The target is a nuclear transport factor 2 family protein from Acinetobacter.

Target sequence: MQIKEIAQTFSLGQFSSVFQYFAEDIEWHIIGEQHIKGKENIITQCNLIQSHFNATPHQFTIHAQHQSLNTVIIQGTAEFYHANTNTIIQACDLYTFDHSNKLIRIESYCITS

Starting antibody Fv, numbered sequentially along each chain: VH: DVQLQESGPSLVKPSQTLSLTCSVTGDSITSNYVSWIRKFPGNRLEYMGYVYLFDMTGYNPSLKSRISITRDTSKNQYYLDLNSVTTEDTATYYCANVFGEYWGQGTLVTVSA VL: DIVLTQSPATLSVTPGNSVSLSCRASQSVDDNLHWYQQKSHESPRLLIKYASTLESGIPSRFSGSGSGTDFTLSINSVETEDFGMYFCQQMKNAISTFGGGTKLEIK

The predicted pose of the binder on its target:
Amino acid sequence: MQIKEIAQTFSLGQFSSVFQYFAEDIEWHIIGEQHIKGKENIITQCNLIQSHFNATPHQFTIHAQHQSLNTVIIQGTAEFYHANTNTIIQACDLYTFDHSNKLIRIESYCITS
Amino acid sequence: DVQLQESGPSLVKPSQTLSLTCSVTGDSITSNYVSWIRKFPGNRLEYMGYVYLFDMTGYNPSLKSRISITRDTSKNQYYLDLNSVTTEDTATYYCANVFGEYWGQGTLVTVSA
Amino acid sequence: DIVLTQSPATLSVTPGNSVSLSCRASQSVDDNLHWYQQKSHESPRLLIKYASTLESGIPSRFSGSGSGTDFTLSINSVETEDFGMYFCQQMKNAISTFGGGTKLEIK
């Protein structure tokens, strides 16, 4: 996969298909929530998020994608449908890769509206 | 290791709000998806609801709009509010992580006049 | 709602014998069915996740099988510490449900 495809796939919640591209010392900054260090810990977190996605009707829409050198930025909206309400998350995800196309940092800026 | 502990009143009068706190210690990666479960007299378990990242929540429809689950990440605490209680809400209340690997010890709440 | 029906409601067994506990779902939960043990005055204890995966630290005499709507918890050579309540839980839906439980008691 190209680095744009890796970033897009992760932002769409298709986590397991991109685990192979994680650097061992990868970091995930979920701004305002968590700072997760290490490949194994991030995979654990991805499995938790995947369980939530599988249990809740939802839709992901990517609005824009940008690349500058070794950084990819994905802008999108996640919608989760509950019985009485919907949850809408506006997201900007920054992905930093090394020269071997390994993912070394994810920064997630998520605003619930 | 993760430890969860419920705290709150053991006796609540009908029509009042039941408020409980779940205090979480240890590794937070598996505890950022917290559920409330209760056990009625007669050993029936009922899943009440959850709170997850970005304050996403889901509630058992049988509890309708009576239930609220919130969190304070700075204190690593999770809260259950159940409004307009009746004697049918008498139960042992547990908090647990979503995978059910860690449970609090449980707290008995009796609703009586 | 997905209803989980556990049978039998009570199972009396002499230690050393083997038993099977049933959990039937009203609609398919795929493999998203989990088993718990709860002894008197204790919190539930996860035994089996995803129908057949033994939780770390759980004795190998416990095993799970099934998929879809029919699930079985098996205990080979029941020990005295195994007596108590057993619950199944489905997590296919965002709001999970539990079975009514099976009480395992000494014969």

All structures here are predicted, and each effect comes from comparing modelled interfaces rather than from measurement.

## Variant 1: light-chain Lys92

Changing light-chain lysine 92 to isoleucine has no clear predicted effect relative to the starting design, our first reference. The lysine, in CDR-L3, only grazes target Ala55, and the isoleucine makes no consistent contact. Neither side chain seems to contribute much in this pose, and Lys92 stays.

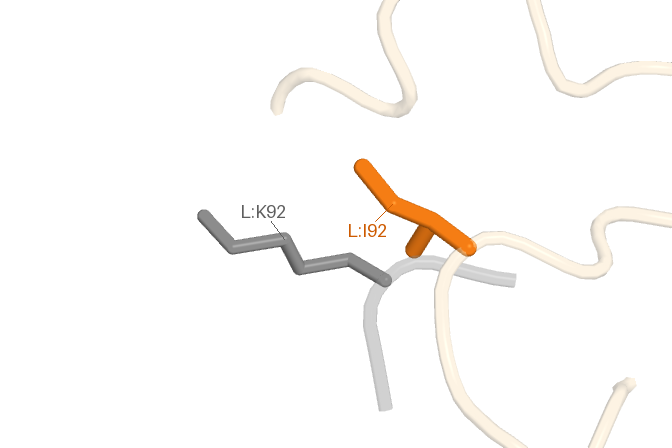
Light-chain lysine 92 to isoleucine, with the old side chain gray and the new one orange; target residues, blue in these close-ups, are too distant to appear here. These views use one predicted model apiece and draw its polar contacts as dashes; only those that persist from model to model count as bonds in the text.

## Variant 2: light-chain Asn93

With light-chain asparagine 93 changed to isoleucine, the variant performs about as well as the reference in silico. Both residues merely brush target Ala55, so the added hydrophobic surface finds little to cover. Heavy-chain Tyr33 and Val98 pick up packing against target Leu48, without a net benefit. The reference is unchanged.

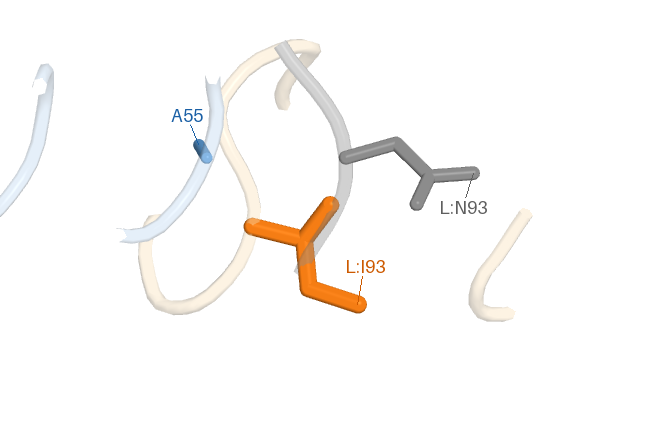
Light-chain asparagine 93 to isoleucine, beside target Ala55.

## Variant 3: heavy-chain Phe54

Substituting heavy-chain phenylalanine 54 to leucine is predicted to stabilize the complex. In CDR-H2, the phenylalanine packs against target Ile30, Glu33 and Cys110, while its backbone hydrogen-bonds to Glu33. Leucine keeps that bond and the packing on Glu33 and Cys110, but exchanges Ile30 for target Ile89. Heavy-chain Val98 also comes to rest on target Leu48.

A smaller, branched side chain may fit this largely nonpolar patch of strand residues better than a flat ring does. This variant becomes the reference.

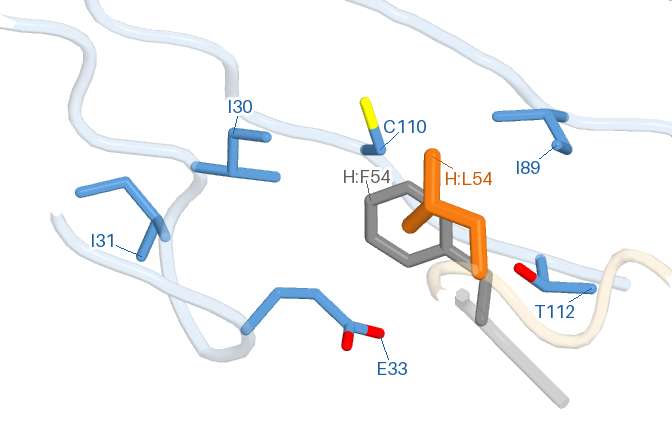
Heavy-chain phenylalanine 54 to leucine, among target Ile30, Ile31, Glu33, Ile89, Cys110 and Thr112.

## Variant 4: heavy-chain Leu54

Heavy-chain leucine 54 to glycine is expected to reduce affinity sharply. The model no longer places the antibody with confidence, so there are no new contacts to read. Glycine removes the side chain that lies against target Glu33, Ile89 and Cys110, and it makes the loop more flexible. Either change could undermine this part of the interface, and Leu54 is kept.

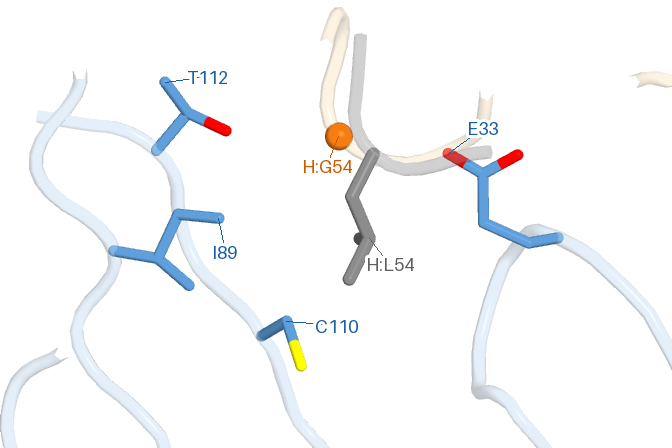
Heavy-chain leucine 54 to glycine, with target Glu33, Ile89, Cys110 and Thr112.

## Variant 5: heavy-chain Tyr33

The variant carrying heavy-chain tyrosine 33 to isoleucine underperforms in silico. In the reference, this CDR-H1 tyrosine packs against Leu48 on a target helix, and isoleucine does too. The differences lie elsewhere: heavy-chain Tyr52 and Val98 both lose their packing on Leu48, although heavy-chain Met56 gains a contact with target Ile89.

The ring may help arrange its neighbors around Leu48. A substitution can thus preserve its own contact and still disturb the cluster around it. Tyr33 remains.

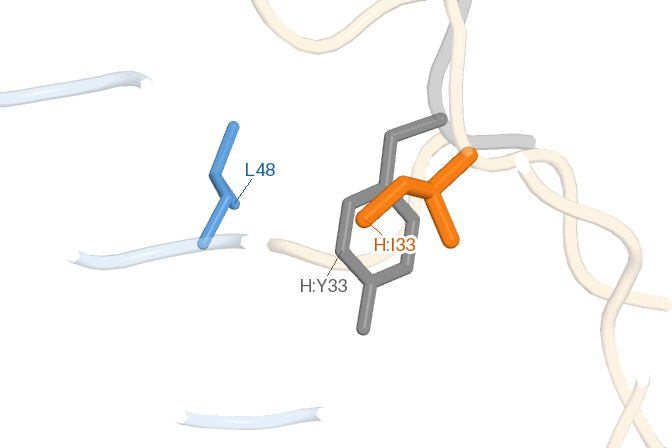
Heavy-chain tyrosine 33 to isoleucine, next to target Leu48.

## Variant 6: heavy-chain Val98

For heavy-chain valine 98 to isoleucine, the predicted effect is strongly negative. The valine, in CDR-H3, sits against target Leu48, whereas the variant has no reliable binding pose. Isoleucine is just one methylene larger, which suggests that there is very little spare room here, though no clash can be confirmed without a pose. The reference keeps Val98.

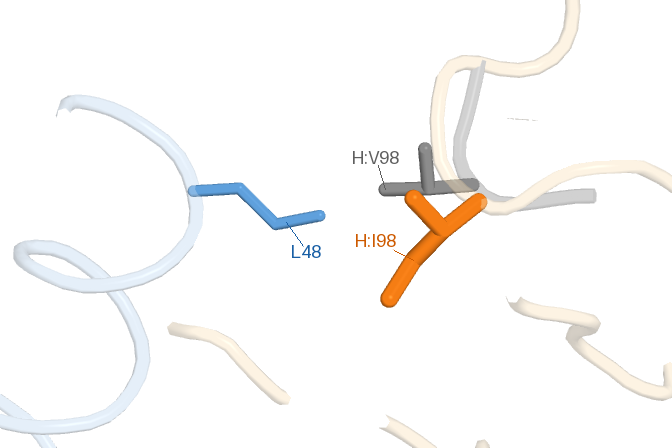
Heavy-chain valine 98 to isoleucine, near target Leu48.

## Variant 7: heavy-chain Phe99

Heavy-chain phenylalanine 99 to leucine leaves the expected affinity about the same. Ring and aliphatic chain both pack against target Leu48, so aromaticity seems unnecessary for this CDR-H3 contact. The backbone of light-chain Lys92 gains a hydrogen bond to target Asn54, and light-chain Ala94 pairs backbone to backbone with target Ser51. These additions yield no clear advantage, and the substitution is not carried forward.

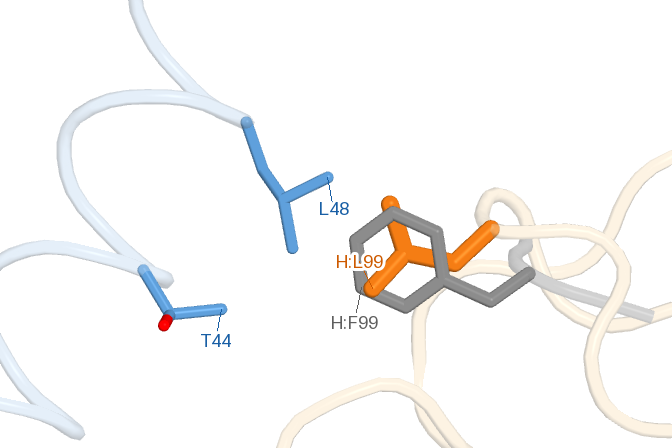
Heavy-chain phenylalanine 99 to leucine, with target Thr44 and Leu48.

## Variant 8: heavy-chain Leu54

Changing heavy-chain leucine 54 to aspartate is predicted to destabilize the complex severely, and no dependable pose emerges. In the reference geometry, aspartate would put a negative charge beside target Glu33 and against the nonpolar Ile89 and Cys110. Charge repulsion and the cost of shedding water are both plausible penalties. Taken with glycine, the result suggests that this site needs hydrophobic bulk, so Leu54 stays.

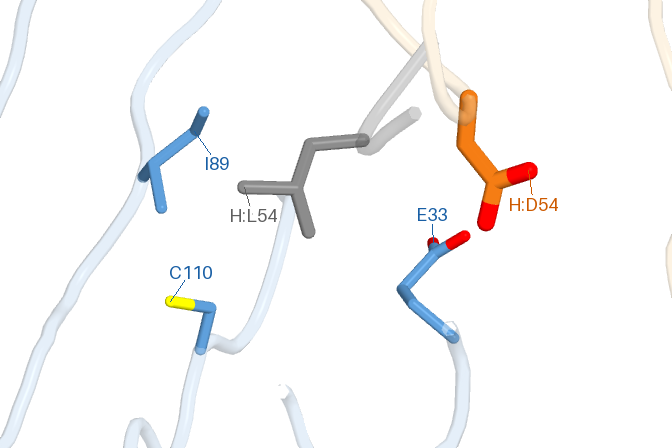
Heavy-chain leucine 54 to aspartate, laid onto the reference pose beside target Glu33, Ile89 and Cys110.

## Variant 9: heavy-chain Tyr50

With heavy-chain tyrosine 50 changed to histidine, the antibody is expected to be a weaker binder. The CDR-H2 tyrosine hydrogen-bonds to target His52, which the shorter histidine scarcely reaches. Hydrogen bonds from heavy-chain Asn32 to target Gln34 and from heavy-chain Tyr52 to target Gln45 also disappear.

In return, heavy-chain Tyr33 bonds to Gln45, and light-chain Ala94 gains a backbone bond with target Ser51 and packing on His52. This rearrangement apparently does not make up for the tyrosine's reach, and Tyr50 is retained.

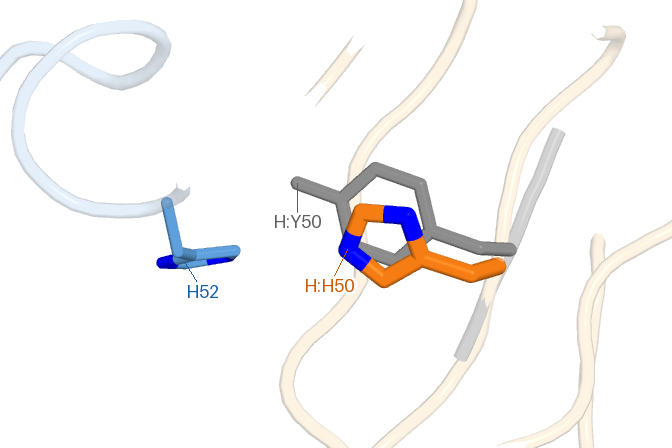
Heavy-chain tyrosine 50 to histidine, beside target His52.

## Variant 10: heavy-chain Thr30

The predicted effect of heavy-chain threonine 30 to valine is negative. The CDR-H1 threonine makes only glancing contact with target Leu48, and the valine lies just as loosely near target Gln34 and Asn41. Heavy-chain Asn32 gains packing on Gln34, while heavy-chain Tyr52 loses it on Leu48.

Valine has nearly the shape of threonine, with a methyl replacing the hydroxyl. The loosening around Leu48 may matter, but the weak contacts at position 30 do not explain the outcome. The reference stands.

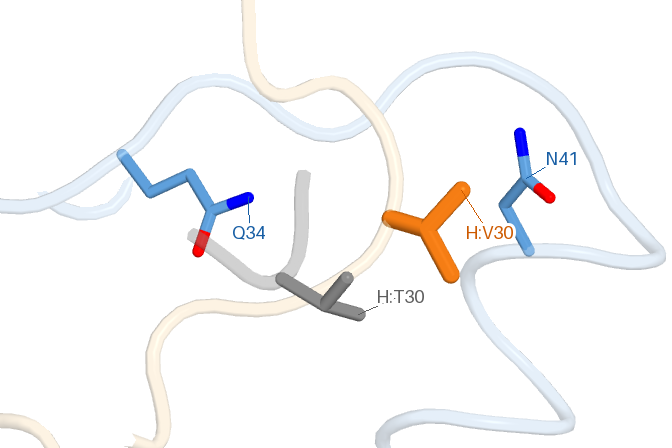
Heavy-chain threonine 30 to valine, with the old binder laid onto the new pose near target Gln34 and Asn41.

## Variant 11: heavy-chain Tyr52

Heavy-chain tyrosine 52 to glutamate underperforms by a wide margin in silico. The CDR-H2 tyrosine hydrogen-bonds to target Gln45 and packs against target Leu48 and Ile49. With glutamate, the model finds no convincing arrangement of the complex. A carboxylate could in principle accept a hydrogen bond from glutamine, but it is probably a poor cover for this hydrophobic helix face. The substitution is discarded.

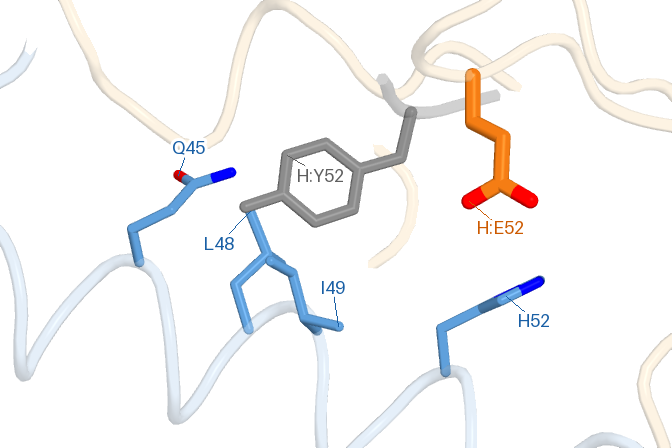
Heavy-chain tyrosine 52 to glutamate, with target Gln45, Leu48, Ile49 and His52.

## Variant 12: heavy-chain Tyr33

Substituting heavy-chain tyrosine 33 to aspartate is expected to reduce affinity. The packing on target Leu48 is gone, and the aspartate only skims target His52. Heavy-chain Ile29 loses its contact with target Asn41, and heavy-chain Met56 loses its contact with His52.

Heavy-chain Tyr52 now packs on His52, and the backbones of heavy-chain Thr30 and Leu54 bond to target Gln34 and Thr112, respectively, yet the balance is unfavorable. Since both a nonpolar and a charged replacement fall short, the size and shape of tyrosine probably matter. Tyr33 stays.

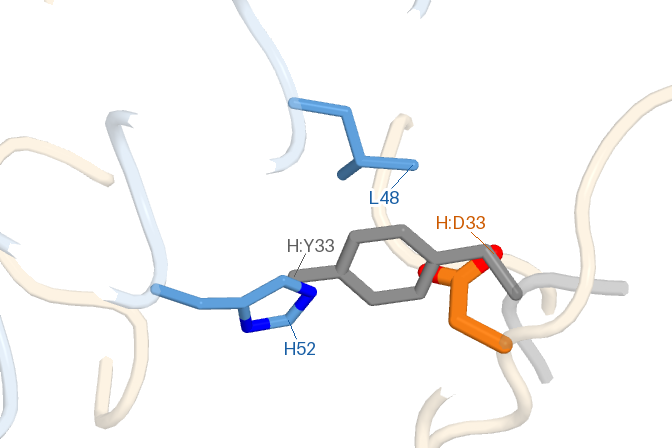
Heavy-chain tyrosine 33 to aspartate, near target Leu48 and His52.

## Variant 13: heavy-chain Tyr52

Heavy-chain tyrosine 52 to phenylalanine gives what is expected to be a stronger binder. Removing the hydroxyl removes the hydrogen bond to target Gln45, but the ring now packs against that residue and still covers target Leu48 and Ile49.

Alongside the glutamate result, this suggests that the nonpolar ring is what counts. A hydroxyl must give up its bonds to water on entering an interface, and a bond to the target does not always repay that cost. Phe52 joins Leu54 in the new reference.

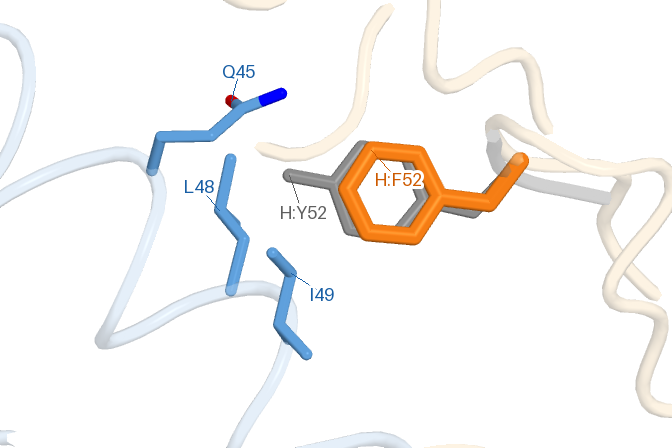
Heavy-chain tyrosine 52 to phenylalanine, against target Gln45, Leu48 and Ile49.

## Variant 14: heavy-chain Phe99

Heavy-chain phenylalanine 99 to leucine, now made alongside Phe52, outperforms the reference in silico. Leucine keeps the contact with target Leu48 and adds target Thr44. Heavy-chain Tyr33 trades Leu48 for packing on target Gln45 and hydrogen bonds to Gln45 and target Gln34. Meanwhile, heavy-chain Asn32 loses its bond to Gln34, and heavy-chain Phe52 its packing on Gln45.

The same substitution was neutral in variant 7, and the only difference in sequence is at heavy-chain position 52. Removing that hydroxyl may leave Gln45 freer to partner Tyr33. A neutral result can therefore depend on its background. Leu99 is carried into the reference.

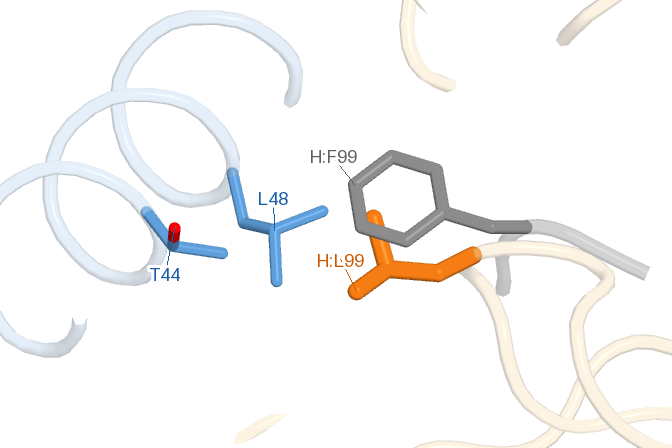
Heavy-chain phenylalanine 99 to leucine in the Phe52 background, with target Thr44 and Leu48.

## Variant 15: heavy-chain Thr30

For heavy-chain threonine 30 to leucine, the predicted effect is neutral. Threonine lightly touches target Gln34 and Leu48, while the longer leucine packs against target Thr44. That firmer contact brings no evident gain. The result also shows that the hydroxyl is dispensable in this background, so the earlier valine result is no general rule against nonpolar residues here. Thr30 is kept.

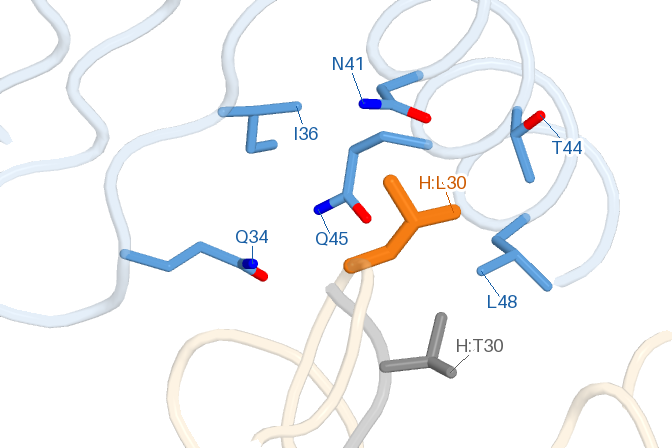
Heavy-chain threonine 30 to leucine, among target Gln34, Ile36, Asn41, Thr44, Gln45 and Leu48.

## Variant 16: light-chain Met91

Light-chain methionine 91 to valine is predicted to destabilize the complex greatly. The methionine's backbone hydrogen-bonds to target Ser51, whereas valine makes only marginal contact there. The loss spreads along CDR-L3: light-chain Lys92 and Asn93 give up their hydrogen bonds to target Asn54, and Asn93 its packing on target Ala55.

Valine branches close to the backbone and may bend the loop away from the shape these bonds require. Even a backbone contact can depend on the side chain attached. Met91 remains.

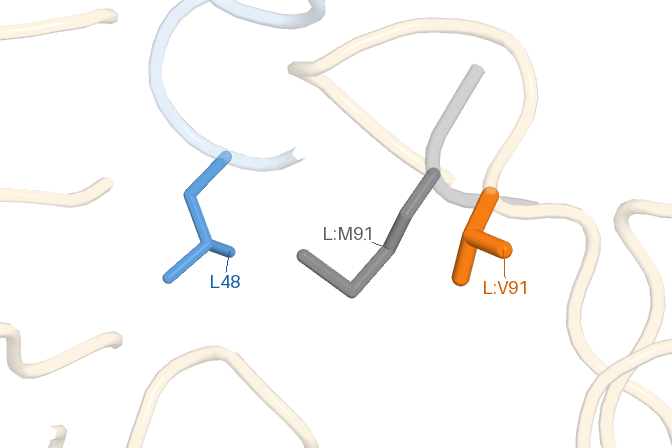
Light-chain methionine 91 to valine, with target Leu48.

## Variant 17: heavy-chain Gly100

Changing heavy-chain glycine 100 to leucine is expected to reduce affinity substantially. Neither residue at this CDR-H3 position makes a lasting contact with the target. Instead, light-chain Lys92 and Asn93 lose their hydrogen bonds to target Asn54, and light-chain Ala94 its packing on target Ser51.

The effect appears to be indirect. Glycine may permit a tight turn or leave space between the antibody's chains, so that a bulky replacement displaces CDR-L3. The reference keeps Gly100.

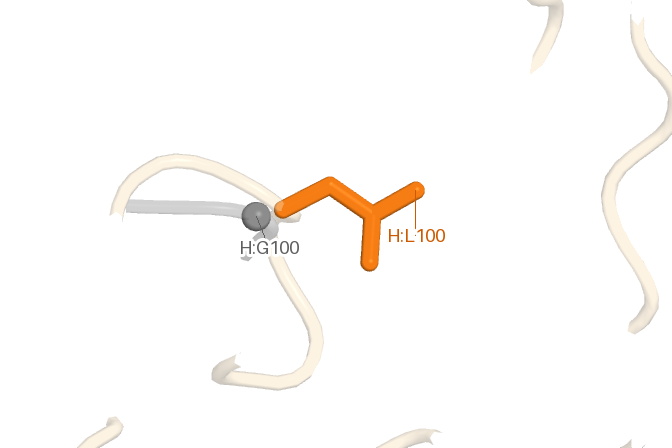
Heavy-chain glycine 100 to leucine, with no target residue near enough to be drawn.

## What the predictions favor

The best design is variant 14, which combines heavy-chain phenylalanine 54 to leucine, tyrosine 52 to phenylalanine and phenylalanine 99 to leucine. It far outperforms the starting design in silico, and its interface is modelled with confidence.

Final sequence: VH: DVQLQESGPSLVKPSQTLSLTCSVTGDSITSNYVSWIRKFPGNRLEYMGYVFLLDMTGYNPSLKSRISITRDTSKNQYYLDLNSVTTEDTATYYCANVLGEYWGQGTLVTVSA VL: DIVLTQSPATLSVTPGNSVSLSCRASQSVDDNLHWYQQKSHESPRLLIKYASTLESGIPSRFSGSGSGTDFTLSINSVETEDFGMYFCQQMKNAISTFGGGTKLEIK

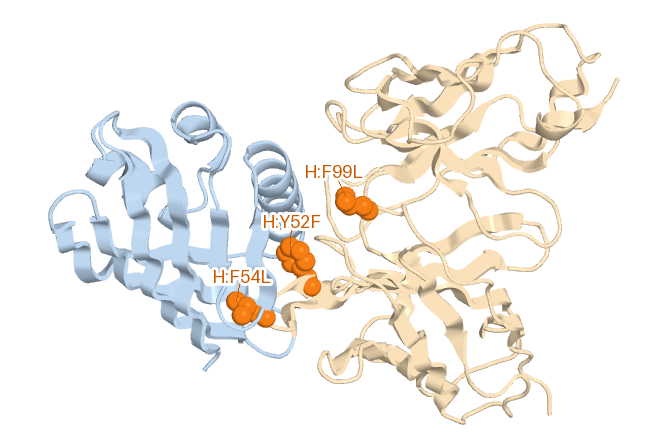
The final complex, with the target pale blue, the binder pale orange and the side chains that differ from the start as orange spheres.

The predictions favor closely fitted hydrophobic side chains on the target helix around Leu48. Heavy-chain Phe52 covers target Leu48, Ile49 and His52, with a plain ring preferred to tyrosine. Heavy-chain Val98 and Leu99 complete the cluster, with leucine preferred at 99 once Phe52 is present. On the target's strands, heavy-chain position 54 is best served by leucine, which packs against Glu33, Ile89 and Cys110 while its backbone bonds to Glu33.

Around this packing, the models favor tyrosines that reach polar partners: heavy-chain Tyr33 for target Gln34 and Gln45, and heavy-chain Tyr50 for target His52. They also favor keeping light-chain Met91 and heavy-chain Gly100, which appear to hold CDR-L3 against target Ser51, Asn54 and Ala55. Heavy-chain Ile29, Leu53 and Met56 add packing, and heavy-chain Arg71 forms a salt bridge with target Glu33, but these positions were never varied.

In the heavy chain, the predictions argue against acidic residues at 33, 52 and 54, glycine at 54, isoleucine at 33, histidine at 50, valine at 30 and extra bulk at 98 or 100. In the light chain, they disfavor valine at 91, and isoleucine at 92 or 93 offers no expected gain.